Substitutions in a minibinder against the archaeal repair enzyme Nnr

The target was the bifunctional NAD(P)H-hydrate repair enzyme Nnr from Archaea, possibly a single domain of it.

Target sequence: MVKGRRVVVTPHAGEFKRLFGYDAGASEQERVMNVMKEARQYNITVLLKGWVDVISNGFKVAINRIHTCAMTVGGTGDILSGLLAGLLAKGMEPFDAAVSSAYINGSAGINAYNRLGLHIMPTDMVDEIAYVMKRYDKIT

Starting minibinder sequence: MKIFRNKNGKVVKVILDDGRSIILEYDPEGNLIYMEFLGDDPVELLLEAKAEGDMSEEFRKWADTYLKALQ

All structures and binding effects described here were computed, and none was measured.

The first candidate carried F37I, T65V and Y66F, and it ranked better than the starting design. The binder settled into a shifted pose. In its second helix, Thr65 had reached only target Gln29, whereas Val65 also met Val32 and Met33. Tyr66 had rested on those same target residues, but Phe66 lay against Met36 and Val61. Removing the hydroxyl groups plausibly suited this largely nonpolar surface, although no single substitution could be credited. On the binder's fourth strand, Ile37 only grazed target Phe59, giving up the backbone hydrogen bond that Phe37 had made there and its contact with Met36. Binder Trp62 gained contacts with target Gln29 and Val32, and binder Lys68 with Met33. Binder Asp41 lost its salt bridge to target Arg40, and binder Met35 its packing against Val61. This candidate became the working design, with all three substitutions carried forward.

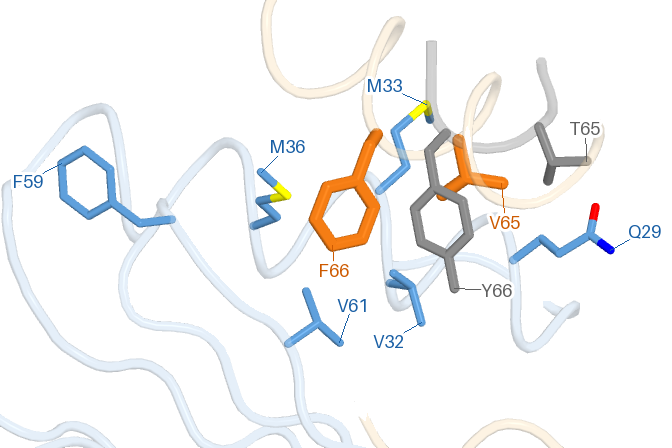
Y66F and T65V near target Gln29, Val32, Met33, Met36 and Val61, with the old binder laid onto the new pose, old side chains gray, new ones orange and target residues blue. The close-ups each come from a single predicted structure, whose polar contacts are dashed; the description keeps to bonds found in a majority of the models.

Combining E36R with L70A gave a much poorer predicted binder. Binder Glu36 had lain against target Lys60, and Leu70 against Met36 and Arg40. The candidate could not be placed reliably, so its contacts were unknown. Arginine may have been repelled by the lysine, while alanine offered less nonpolar surface than leucine.

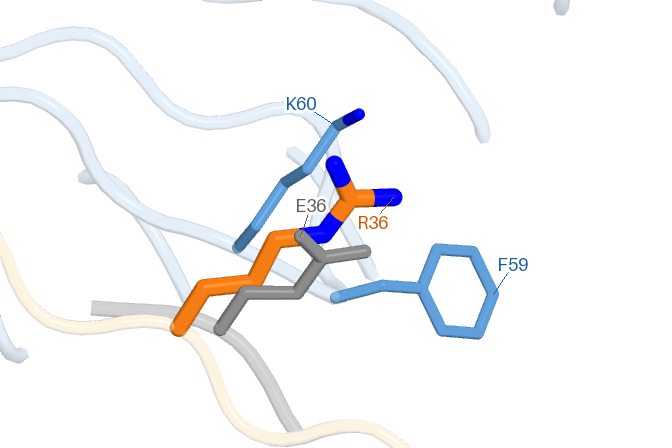
E36R laid onto the earlier pose beside target Phe59 and Lys60.

Y34F with E36L also ranked far worse than the working design. Binder Tyr34 had contacted target Lys60, Ala62 and Phe95, with Glu36 sharing Lys60. No dependable binding mode emerged. Both substitutions removed polar groups near the lysine, which suggested that this patch needed more than nonpolar bulk.

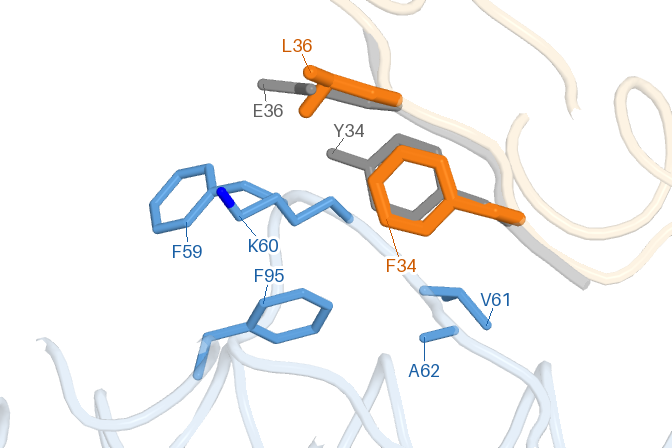
Y34F and E36L laid onto the earlier pose near target Lys60, Ala62 and Phe95.

The next candidate, M35R, K61T and A69D, was predicted to destabilize the complex strongly. Binder Met35 had formed a backbone hydrogen bond with target Val61, while Lys61 had touched Gln29 and Ala69 had sat against Met33 and Met36. The new pose was uncertain, but placing charges beside valine and methionines could have been costly, since charged groups resist leaving water.

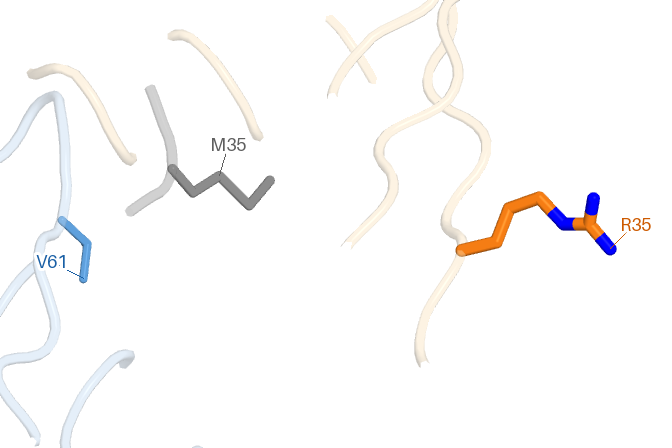
M35R laid onto the earlier pose next to target Val61.

With M35I, V65A and F66L, the design ranked much worse. Its position on the target was unresolved. Binder Val65 and Phe66 had together covered target Gln29, Val32, Met33, Met36 and Val61, and smaller side chains probably filled that surface less well. Isoleucine could in principle have kept the backbone bond of binder Met35, so its part was unclear.

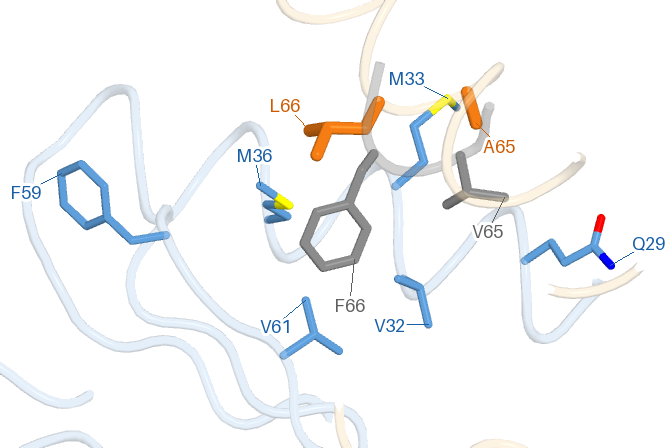
F66L and V65A laid onto the earlier pose by target Gln29, Val32, Met33, Met36 and Val61.

I33V and V65S together made a far poorer predicted binder. Binder Ile33 had been hydrogen bonded, backbone to backbone, with target Ile63, and valine was a conservative replacement. Serine was a larger chemical departure, putting a small polar group where Val65 had met target Val32 and Met33. Without a trustworthy pose, that explanation remained tentative.

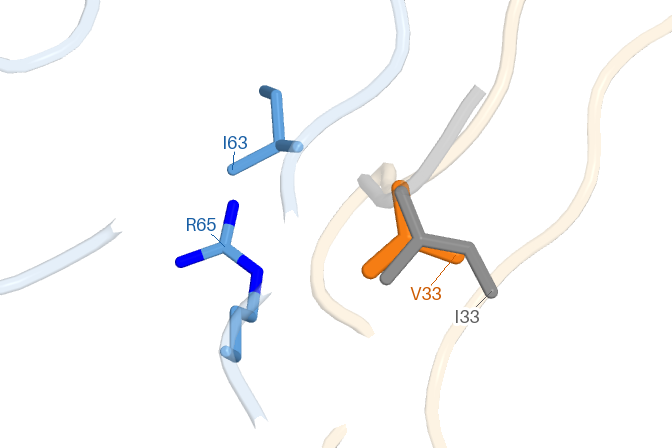
I33V laid onto the earlier pose near target Ile63 and Arg65.

The pair W62F and A69I was predicted to destabilize the complex markedly. Binder Trp62 had spanned target Glu28, Gln29 and Val32, and Ala69 had fitted against Met33 and Met36. The model did not settle on a placement. The smaller ring may have covered too little of the target helix, or the branched isoleucine may have crowded the methionines.

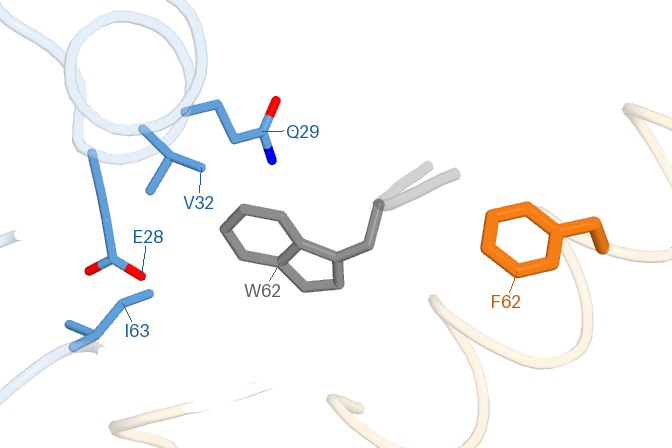
W62F laid onto the earlier pose near target Glu28, Gln29, Val32 and Ile63.

A candidate with L16Q and S56D ranked better. Neither binder position, 16 in the second strand or 56 in a loop, made a persistent contact with the target before or after substitution. The contacts therefore did not explain the gain, although an effect on the binder's own fold was possible. Both substitutions were carried forward in the new working design.

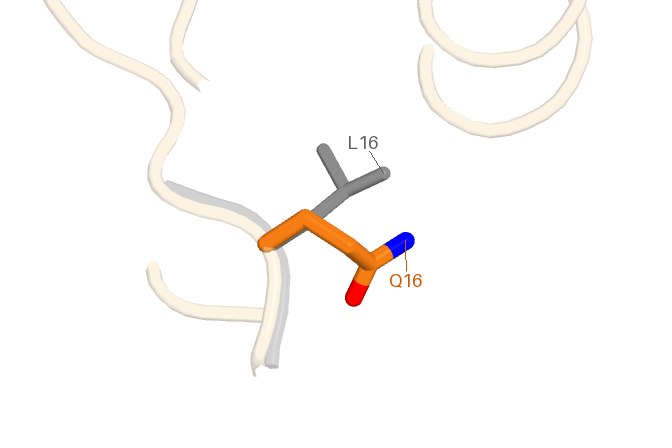
L16Q with the old binder laid onto the new pose and no target residue close enough to be drawn.

L32I, Y34L and E36M ranked far below this working design. Binder Ile32 kept the backbone hydrogen bond to target Arg65 but lost the contact that Leu32 had made with Ile63. Leu34 retained Ala62 but no longer reached target Lys60 or Phe95. Binder Met36 still touched Lys60, though without a complementary charge. Thinner packing along the paired strands was a likely contributor.

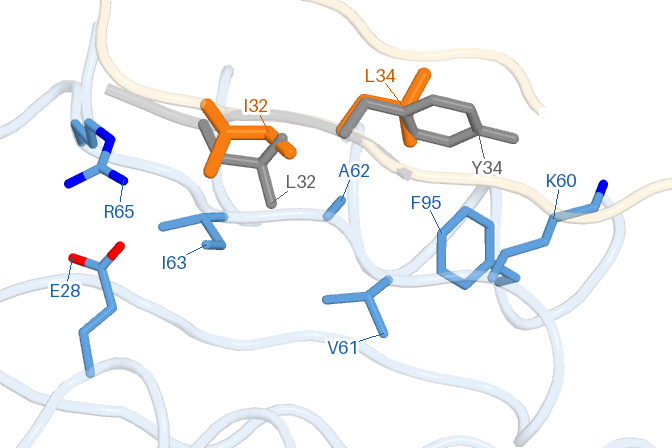
Y34L and L32I near target Lys60, Ala62, Ile63, Arg65 and Phe95.

The combination of E25Y, L32I and Y34K was a much poorer predicted binder. Its binding mode was uncertain. Binder Glu25 had had no lasting target contact, but the other substitutions again altered the residues facing target Ile63, Ala62 and Phe95. Lys34 replaced an aromatic ring with a positive charge near target Lys60, probably a poor match.

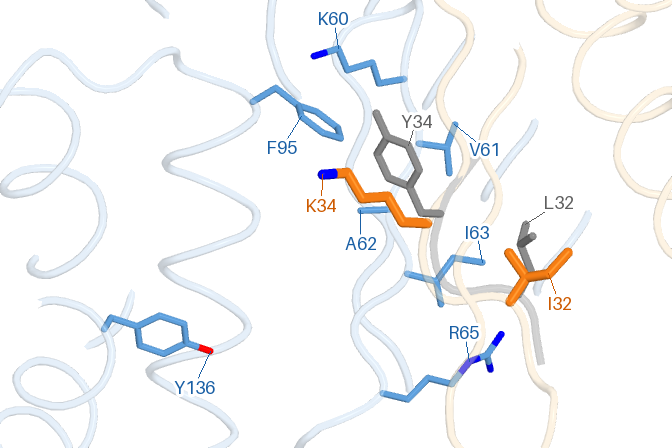
Y34K and L32I near target Lys60, Ala62, Ile63, Arg65 and Phe95.

Introducing L38H, F66G and A69F was predicted to destabilize the complex severely. Binder position 38 remained without a steady contact. Gly66 only brushed target Met33, abandoning Met36 and Val61, while Phe69 met Met33 and Asn34 in place of Met33 and Met36. The pose shifted: binder Trp62 gained target Ile63, but Lys61 left Gln29, and Val65 left Val32 and Met33. A ring at position 69 apparently did not replace the one at 66, and glycine may also have loosened the helix.

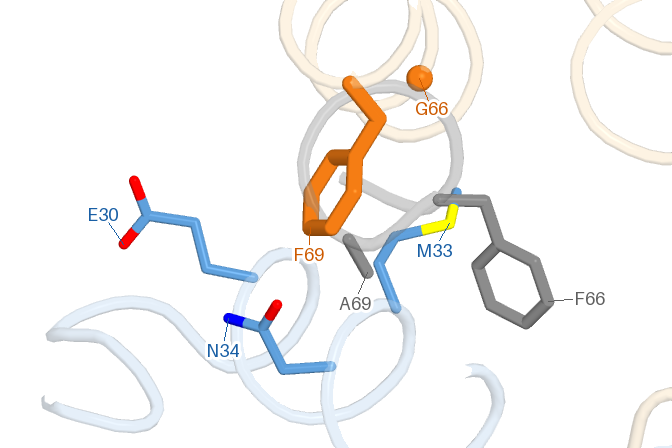
A69F and F66G near target Glu30, Met33 and Asn34, with the old binder laid onto the new pose.

K61E, V65M and A69P yielded a design that ranked much worse. All three changed the binder's helical face, which had contacted target Gln29, Val32, Met33 and Met36. No reliable pose was obtained. Proline may have distorted the helix, and the longer methionine may have fitted poorly into the space of Val65.

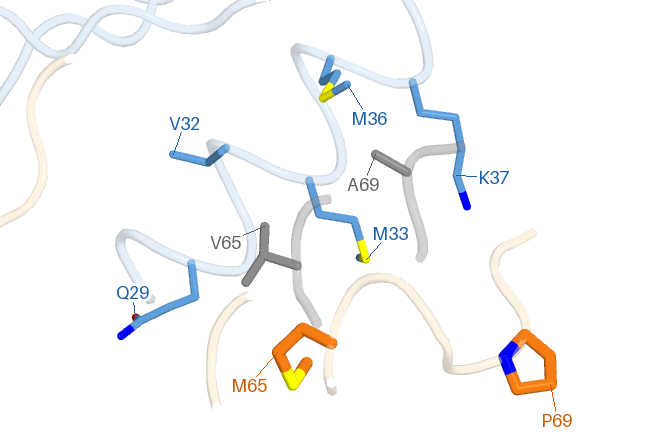
V65M and A69P laid onto the earlier pose by target Gln29, Val32, Met33, Met36 and Lys37.

D27I paired with M35Y was likewise a far poorer predicted binder. Ile27 lost the salt bridge that binder Asp27 had formed with target Arg65. Tyr35 kept the backbone bond to target Val61, but the binder moved. Its Leu32 exchanged target Ile63 for Asn64 and lost the backbone bond to Arg65, where binder Asn31 formed one instead. Binder Trp62 gained target Ile63, and Lys61 lost Gln29. Either the missing charge or the bulkier ring could have driven the rearrangement.

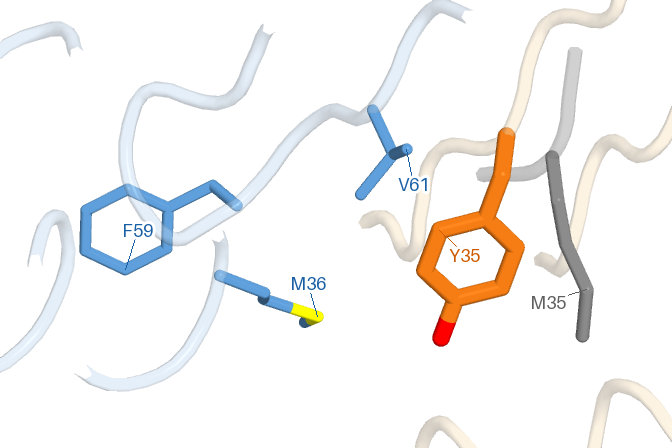
M35Y near target Met36, Phe59 and Val61.

The candidate bearing E25W and L70M ranked about the same as the working design. Binder Trp25 reached target Arg135, whereas Glu25 had had no steady partner. Met70 preserved the contacts of Leu70 with target Met36 and Arg40, as might be expected of a similar nonpolar side chain. The added contact brought no net predicted benefit, and neither substitution was kept.

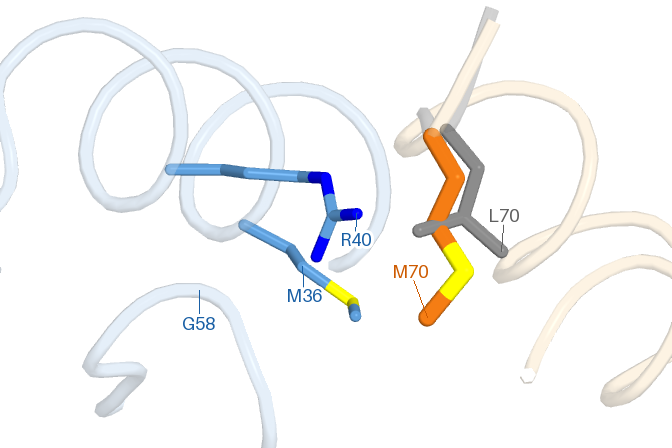
L70M near target Met36, Arg40 and Gly58.

E25R with E36R was predicted to destabilize the complex greatly. The candidate had no well-defined placement. Binder Glu25 had lacked a steady contact, while Glu36 had adjoined target Lys60. The recurrence of a large loss with E36R was consistent with charge repulsion, although that substitution was never tested alone.

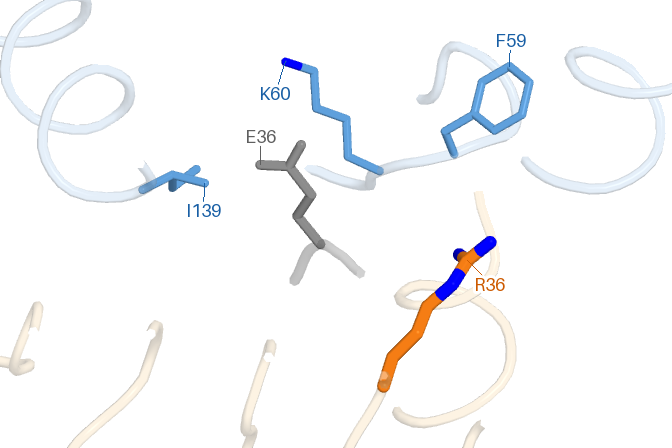
E36R laid onto the earlier pose near target Phe59, Lys60 and Ile139.

After E36P and L38I, the design ranked far worse. Binder Pro36 still touched target Lys60, and position 38 still made no lasting contact, so the contacts alone did not account for the loss. Proline removed the negative charge, as had every replacement of Glu36, and could also have strained the strand.

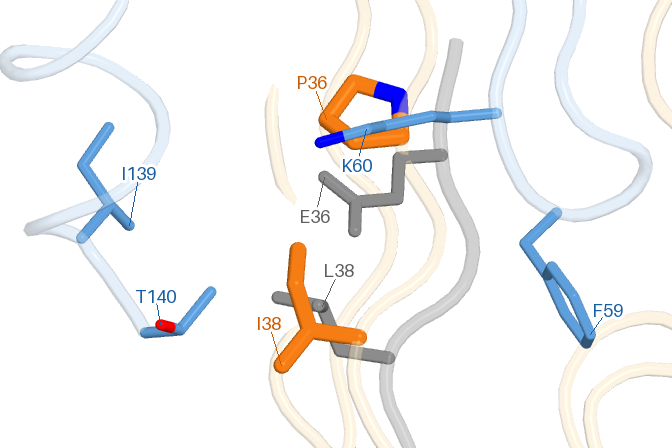
E36P and L38I near target Phe59, Lys60, Ile139 and Thr140.

Y34A combined with F66M produced a much poorer predicted binder. Ala34 made only glancing contact with target Val61 and Ala62, losing Lys60 and Phe95. Binder Met66 kept the contacts of Phe66 with target Met36 and Val61, and binder Ile37 gained a backbone hydrogen bond with Phe59. Loss of the tyrosine was thus the likelier cause.

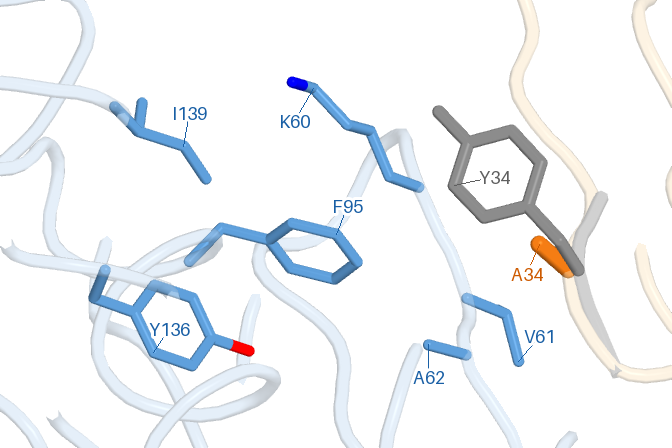
Y34A near target Lys60, Val61, Ala62 and Phe95.

E25K and I33K ranked far worse than the working design, and the resulting pose was unreliable. Binder Glu25 had made no steady contact, whereas Ile33 had paired with the backbone of target Ile63. Lysine is less suited to a strand than isoleucine, and the added positive charge near target Arg65 and Arg135 may have been unfavorable.

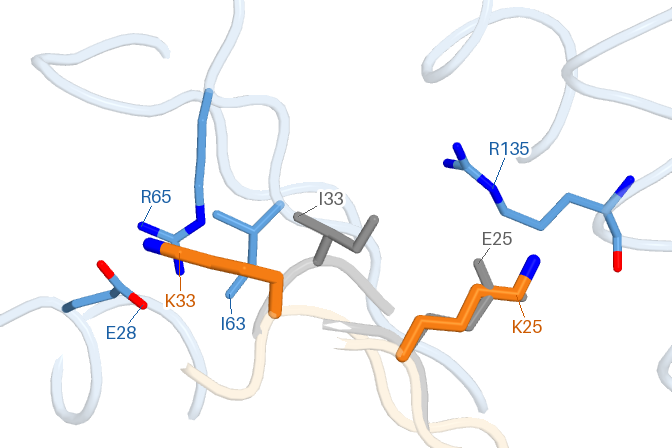
I33K and E25K laid onto the earlier pose near target Glu28, Ile63, Arg65 and Arg135.

The best design overall carried L16Q, F37I, S56D, T65V and Y66F. It ranked far better than the starting design, and its interface was predicted with confidence.

Final minibinder sequence: MKIFRNKNGKVVKVIQDDGRSIILEYDPEGNLIYMEILGDDPVELLLEAKAEGDMDEEFRKWADVFLKALQ

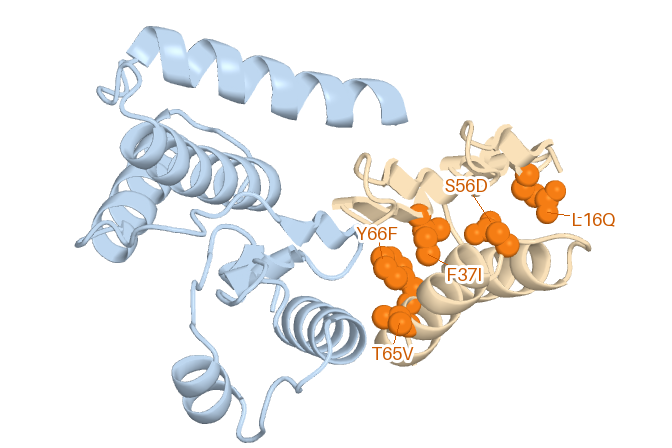
The whole final complex, with the target pale blue, the binder pale orange and side chains that differ from the start as orange spheres.

Because substitutions were always made in groups, the preferences at individual positions were inferences. The predictions favored a binder strand paired with the target's edge strand, through backbone bonds from Ile33 to target Ile63 and from Met35 to Val61. Around that pairing, they favored leucine at binder position 32 against target Ile63, tyrosine at 34 over Lys60, Ala62 and Phe95, and acidic residues at 27 and 36 beside Arg65 and Lys60.

Against the target helix bearing Gln29, Val32, Met33 and Met36, the predictions favored a closely fitted, mostly nonpolar binder face: tryptophan at 62, valine at 65, phenylalanine at 66, alanine at 69 and leucine or methionine at 70. They disfavored designs that shrank the aromatic side chains, enlarged position 69, added charge against the nonpolar patch, placed positive residues near target Lys60 or Arg65, or put proline in the contacting strand or helix.